# Reshaping a minibinder for a DUF91 protein

The target was a bacterial DUF91 domain-containing protein.

Target sequence: MSKKETWRTRKYWSEVGGMLIEEFIAVKGSKASGKRLIDGLIILGEEHKIYEGKTYDIEGKDVIIVQTKAYRIGMYLLGQAYFSQYLIKNHKPKSIKSVAICSKNDEVISQIANTHNVEIVVISDNDYDQKHDVEKYKVD

Starting minibinder: SARRRLERALRRLRRRLRRQFQALLARFQQVRRNPGPDGSEQDRQLLREASRLDDEFDRAEQRILAQ

Structure prediction before any mutation:
């Protein structure tokens, strides 16, 4: 996840709460198939911090899955968010909210995203907050 | 006028985008309803197509705006 994607993800997380896992391993890799990552997984009802691992037992938890791009929402980002909710089902969370974070909305994409259980969140460059900068976010 | 031509070109592009996007989403839903033995790879193939369509749309939009 790039620096421009990381601060957007962390800004969203700071507003919704819970524990954030960045680059969560939704599917372990094998010789036949590469691993599948989710940019951000938020576990509600947990301590408000950034978790240092890439795996966590989320069975029975309310989770938000986040895919983030630093540009206008498009078909790729919507598709990532759409498919990610099915990848996470194998972990048996209690509930799943799927979120696509972008820098700019698109009216065609947003009209269709709502019918496919993907929430679009716009965080523009003007929303930048230094406290979410990777260098200033020294996670233990 | 040049402005009217620009606006008409953008409207045509957005109609094409809507049709292509709706077709792609129907394929997303079909993959999830009827996953084949390689369902995970089907997701990746559709995401690659989605990326190509995003690029095609962006290039077409830029050509219109450069006029």
């Amino acid at each position: 996840m790039s620096k421009k994607e990381t601060w957007r993800t962390r800004k969203y997380w700071s507003e919704v709460g819970g524990m954030l896992i960045e680059e969560f391993i939704a599917v372990k890799g094998s010789k036949a198939s590469g691993k599948r990552l989710i940019d951000g997984l938020i576990i509600l009802g947990e301590e408000h911090k950034i978790y240092e691992g890439k795996t966590y037992d989320i069975e029975g938890k309310d989770v938000i899955i986040v895919q983030t791009k630093a540009y206008r929402i498009g078909m790729y980002l919507l598709g990532q968010a759409y498919f990610s909710q099915y990848l996470i089902k194998n972990h048996k969370p209690k509930s799943i909210k799927s979120v696509a974070i972008c820098s700019k909305n698109d009216e065609v994409i947003s009209q269709i995203a709502n019918t496919h259980n993907v929430e679009i969140v716009v965080i523009s460059d003007n929303d930048y907050d230094q406290k979410h900068d990777v260098e200033k976010y020294k996670v233990d | 006028s040049a402005r009217r031509r620009l606006e008409r070109a953008l409207r045509r592009l957005r109609r094409r985008l809507r049709r292509q996007f709706q077709a792609l989403l129907a394929r997303f839903q079909q993959v999830r309803r009827n996953p084949g033995p390689d369902g995970s790879e089907q997701d990746r193939q559709l995401l690659r197509e989605a990326s190509r369509l995003d690029d095609e749309f962006d290039r077409a939009e830029q050509r219109i705006l450069a006029q």

Every structure and binding effect described here was computed, and none was measured.

## The second helix and the patch around target Met75

The first mutant changed binder Asp43 to Ile, Ser51 to Phe and Asp54 to Ile. Asp43 had touched target Phe83, Ser51 had touched target Tyr76, and Asp54 had hydrogen-bonded to the backbone of target Met75 and Tyr76. By the score, it was far inferior to the starting design, which remained the template, the best design so far.

The binder shifted: Ile43 had no steady partner, Phe51 met target Arg36, Phe83 and Leu87, and Ile54 met target Tyr76 and Gln80. Isoleucine's side chain cannot hydrogen-bond, which may explain part of the loss.

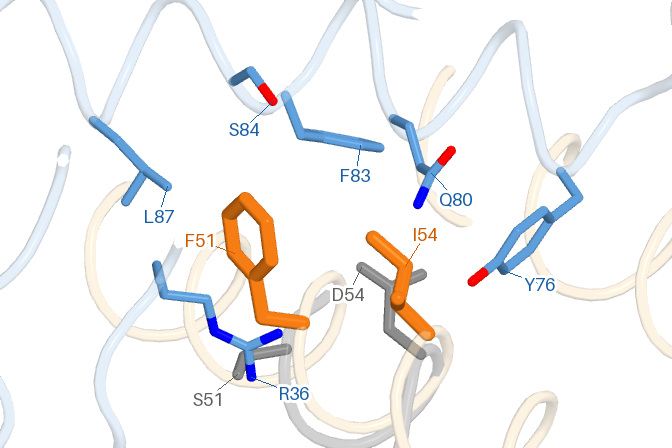
Asp54 to Ile and Ser51 to Phe near target Arg36, Tyr76 and Phe83, with the old binder overlaid on the new pose (old side chains gray, new orange, target blue). Throughout, dashed lines are the polar contacts of just the one model drawn; the text follows the consensus of the predictions, so the two can differ.

Next came Arg18 to Leu, Phe21 to Leu and Ala50 to Lys. Arg18 had hydrogen-bonded to target Gln111, Phe21 had nestled among target Met75, Leu78, Ile109 and Ile112, and Ala50 had faced target Met75 and Tyr76. This mutant scored as far inferior and could not be placed reliably on the target. A long, charged lysine may have fitted poorly in alanine's space.

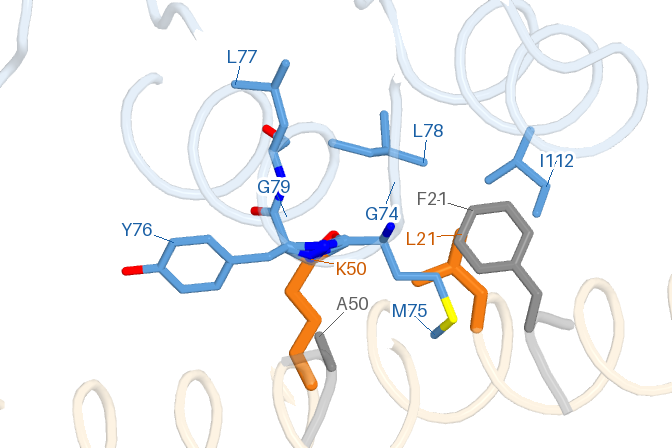
Phe21 to Leu and Ala50 to Lys around target Met75, Tyr76 and Ile112.

Phe57 to Val shortened a binder side chain that had grazed target Arg72. The result was inferior by the score. Valine only brushed target Met75, and such faint contacts did not explain the drop.

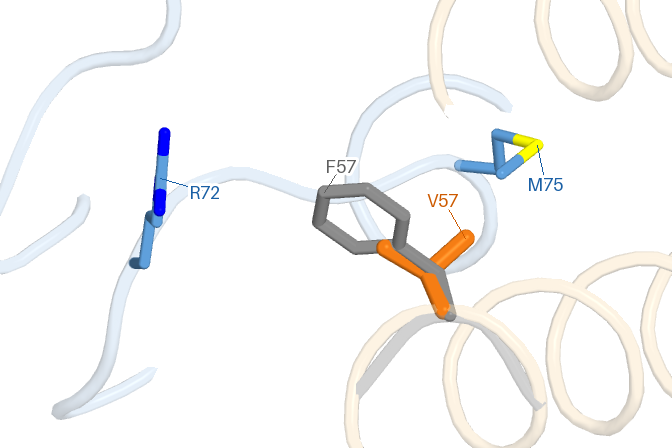
Phe57 to Val near target Arg72 and Met75.

Glu61 to Gly replaced a salt-bridge partner of target Arg72. The score rated this mutant inferior. Gly61 made no lasting contact, and binder Asp58 also lost its bridge to that arginine. Lost charge pairing and glycine's tendency to loosen helices may both have contributed.

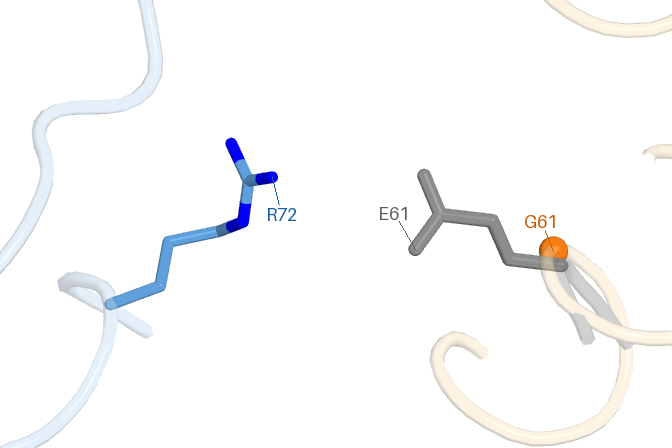
Glu61 to Gly beside target Arg72.

## Around the target's aromatic ridge

Leu17 to Gln and Arg32 to Val altered the binder's first helix. Leu17 had touched target Met75, while Arg32 had lain across target Tyr82, Phe83 and Tyr86. Superior by the score, this mutant became the template.

Gln17 met target Val108, Val32 kept the same aromatic neighbours, and binder Gln22 reached target Ile112. Compact, nonpolar valine may have suited the rings better than flexible arginine, though neither replacement was tested alone.

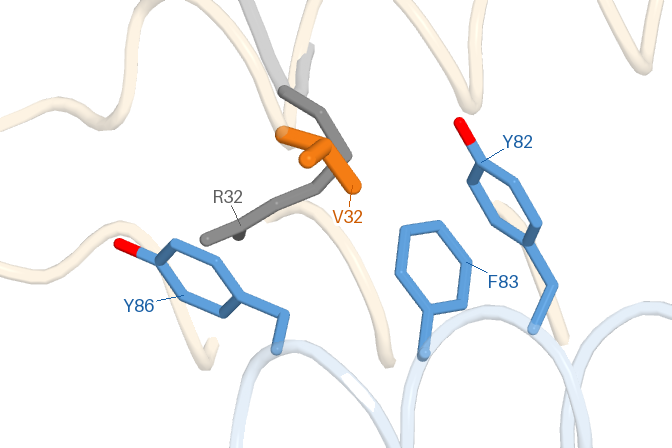
Arg32 to Val against target Tyr82, Phe83 and Tyr86.

Ser40 to Leu was paired with Arg44 to Ala. Ser40 had skimmed target Arg36, while Arg44 had rested against that like-charged residue and hydrogen-bonded to the backbone of target Gly34. The score was essentially unchanged, so the template stayed. Leu40 found target Leu87, and Ala44 had no steady contact. New packing and reduced repulsion may have offset the missing hydrogen bond.

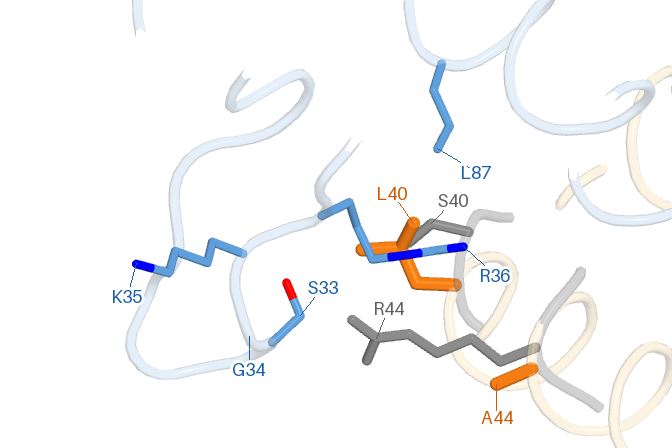
Ser40 to Leu and Arg44 to Ala near target Gly34, Arg36 and Leu87.

Another mutant combined Gln29 to Leu, Pro35 to Tyr and Asp54 to Phe. Gln29 had touched target Tyr82 and hydrogen-bonded to target His116, Pro35 had grazed target Tyr86, and Asp54 had held the target backbone at Met75 and Tyr76. It proved far inferior by the score. No dependable pose emerged, perhaps partly because a bulky ring could not reproduce aspartate's hydrogen bonds.

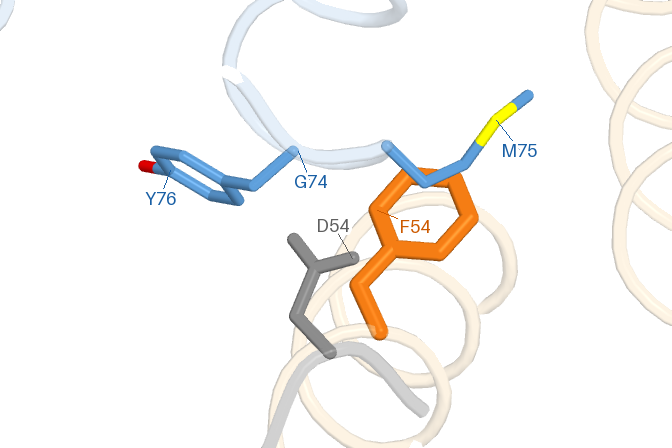
Asp54 to Phe, overlaid on the earlier pose beside target Gly74, Met75 and Tyr76.

Gln29 to Ala, Leu47 to Asp and Ser51 to Gln followed. Gln29 had contacted target Tyr82 and His116, Leu47 had sat among target Tyr76, Gly79, Gln80 and Phe83, and Ser51 had touched target Tyr76. By the score, the combination was inferior.

Ala29 only grazed target Tyr82, while Asp47 and Gln51 touched target Tyr76. Putting a charge into leucine's largely nonpolar niche was a plausible cause.

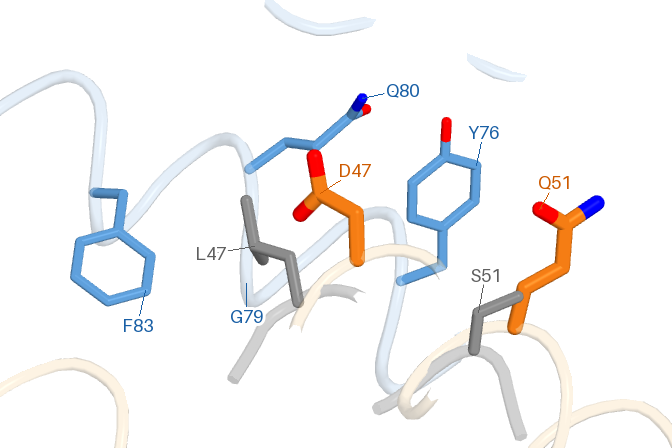
Leu47 to Asp and Ser51 to Gln near target Tyr76, Gln80 and Phe83.

In the binder's loop, Pro35 to Val changed a residue in faint contact with target Tyr86. The mutant scored about level with the template and was not kept. Valine found no steady partner, suggesting that this position contributed little.

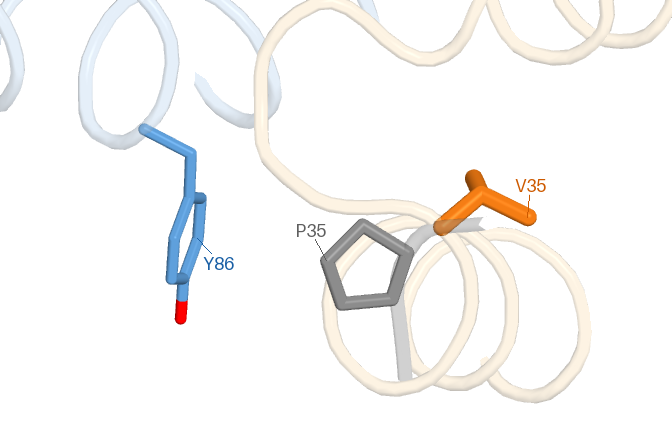
Pro35 to Val near target Tyr86.

## Between target Met75 and His116

Leu25 to Met changed a first-helix residue that had touched target Met75, Ile112 and His116. This mutant was superior by the score and became the template. Methionine kept those neighbours and added target Tyr82, probably because its longer, flexible side chain reached farther across the surface.

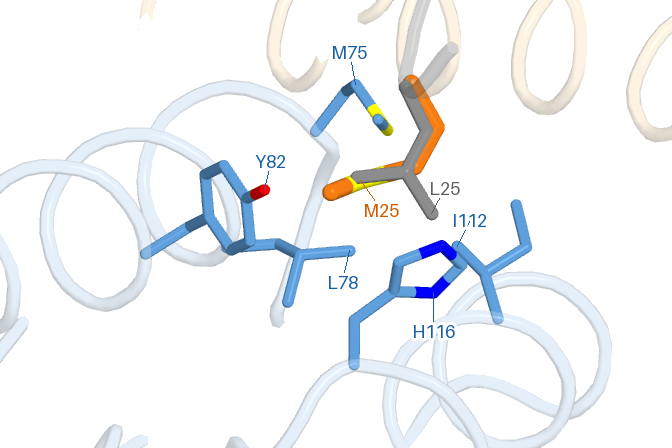
Leu25 to Met among target Met75, Tyr82, Ile112 and His116.

Arg44 to Glu came with Ala50 to Leu. Arg44 had contacted target Gly34 and Arg36, and Ala50 had sat against target Met75 and Tyr76. The score judged the pair far inferior.

Glu44 formed a salt bridge with target Arg36 and Leu50 added target Phe83, but binder Gln17 and Arg18 lost target Val108. The larger residue at position 50 may have disturbed the overall fit despite attractive local contacts.

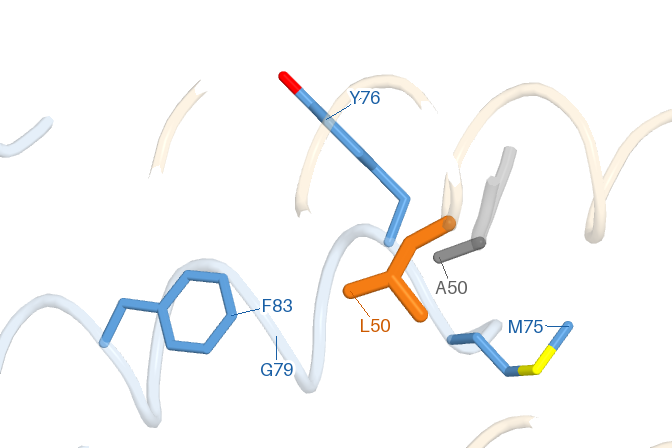
Ala50 to Leu against target Met75, Tyr76 and Phe83.

Asp54 to Ser changed only the binder residue that had rested on target Gly74 and Met75 and bonded to the nearby backbone. It was inferior by the score. Serine hardly reached those residues and the hydrogen bonds disappeared, suggesting that polarity without aspartate's reach or charge was insufficient.

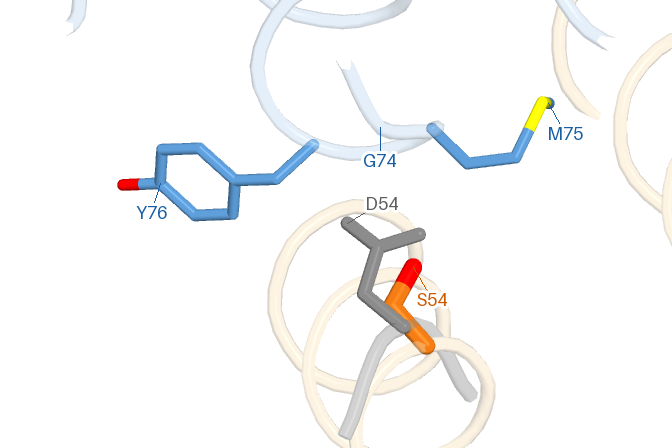
Asp54 to Ser beside target Gly74, Met75 and Tyr76.

Leu24 to Ala and Gln29 to Ala trimmed side chains that had, respectively, touched target Met75 and hydrogen-bonded to target His116. The score was comparable, and the template stood. Ala24 still reached target Met75, while Ala29 merely brushed target Tyr82. The hydrogen bond therefore appeared dispensable here.

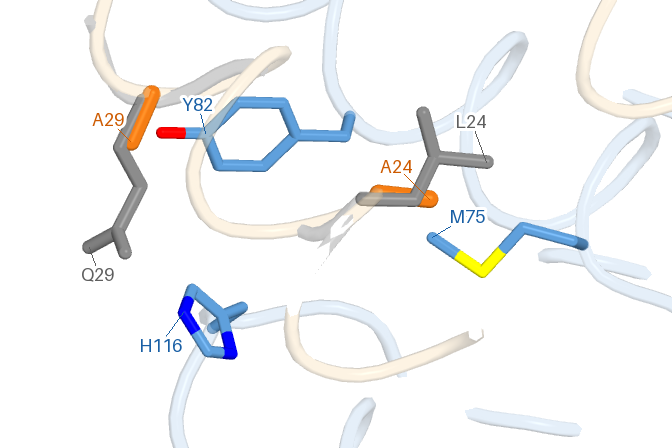
Gln29 to Ala and Leu24 to Ala near target Met75, Tyr82 and His116.

Met25 to Leu, Asp54 to Thr and Glu61 to Gln were made together. Met25 had spanned target Met75, Tyr82, Ile112 and His116, Asp54 had bonded to the target backbone, and Glu61 had paired with target Arg72. The mutant was far inferior by the score, and its placement was uncertain. Removing both acids while undoing the methionine replacement probably weakened several predicted attachments at once.

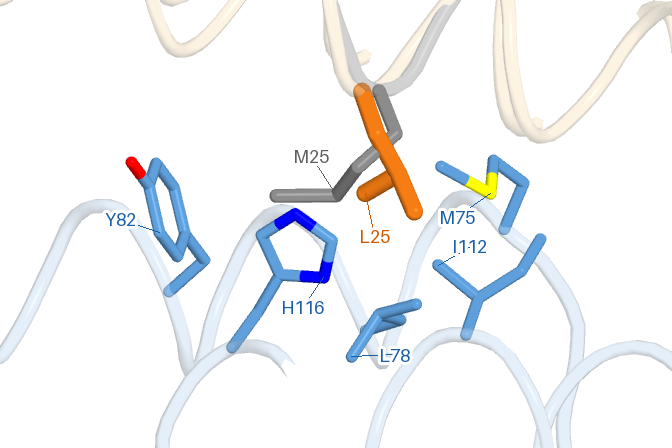
Met25 to Leu, overlaid on the earlier pose near target Met75, Tyr82 and His116.

## The first helix and the start of the second

Gln20 to Ala changed a binder residue without a steady target partner. The score hardly moved, and the template was retained. Alanine also made no lasting contact, and a new salt bridge between binder Arg14 and target Glu107 brought no evident benefit.

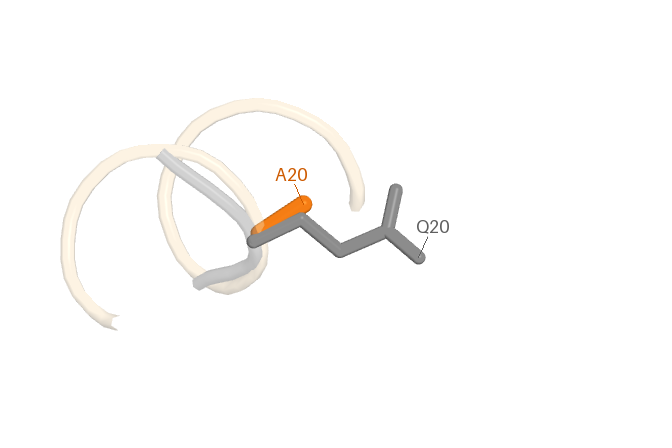
Gln20 to Ala, with no target residue close enough to draw.

Ser40 to Leu was then tried alone, where the binder's backbone had hydrogen-bonded to target Arg36. It was roughly equal by the score and was not adopted. Leucine touched target Leu87 instead, apparently an even trade.

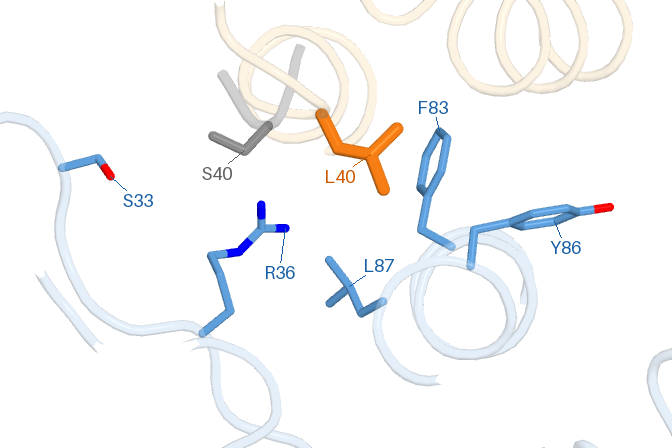
Ser40 to Leu near target Arg36, Phe83 and Leu87.

Phe21 to Ala, Gly39 to Val and Ser40 to Leu formed the next mutant. Phe21 had touched target Met75 and Ile109, Gly39 had lacked a steady partner, and Ser40 had bonded to target Arg36. The score rated it superior, and all three replacements entered the template.

Ala21 kept target Met75, Val39 met target Phe83 and Tyr86, and Leu40 met target Arg36 and Phe83. Binder Gln17 also gained a hydrogen bond to target Asp106. Less bulk at position 21 may have let the binder settle while the new nonpolar side chains covered the rings, but no single replacement could be credited.

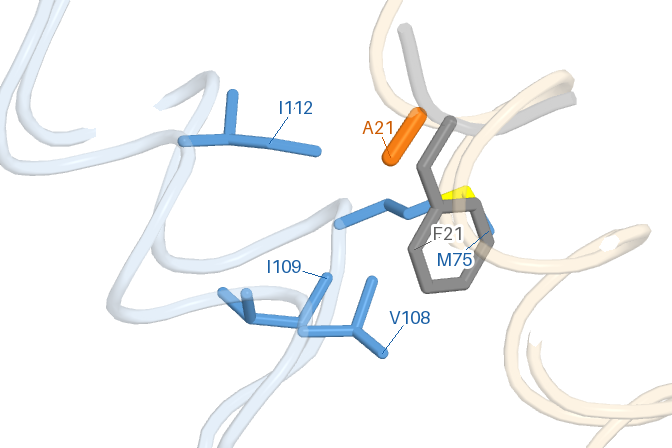
Phe21 to Ala near target Met75, Val108, Ile109 and Ile112.

## The interface as a whole

That mutant was the best overall, far superior to the start by the score. It carried Leu17 to Gln, Phe21 to Ala, Leu25 to Met, Arg32 to Val, Gly39 to Val and Ser40 to Leu.

Final minibinder: SARRRLERALRRLRRRQRRQAQALMARFQQVVRNPGPDVLEQDRQLLREASRLDDEFDRAEQRILAQ

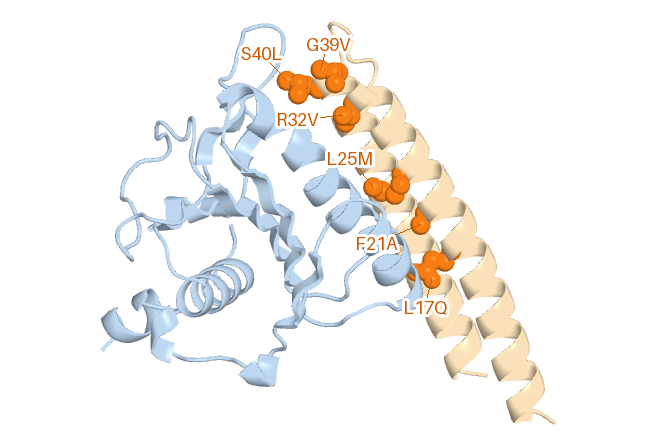
The final complex, with the target pale blue, the binder pale orange and side chains differing from the start as orange spheres.

The predictions favored nonpolar coverage of the target helix from Met75 to Tyr86, supplied by binder Met25, Phe28, Val32, Val39, Leu40 and Leu47. Methionine at 25 helped on its own, whereas Gln17, Ala21, Val32, Val39 and Leu40 were favored only within combinations.

They also favored acidic anchors on the binder: Asp54 for the backbone of target Met75 and Tyr76, and Glu61, alongside Asp58, for target Arg72. Binder positions 20, 24 and 29 tolerated alanine, and 35 tolerated valine. The predictions argued against replacing Asp54 or Glu61, or shortening Phe57 to valine. Less certainly, because other replacements came along, they disfavored a charge at 47 and a large side chain at 50.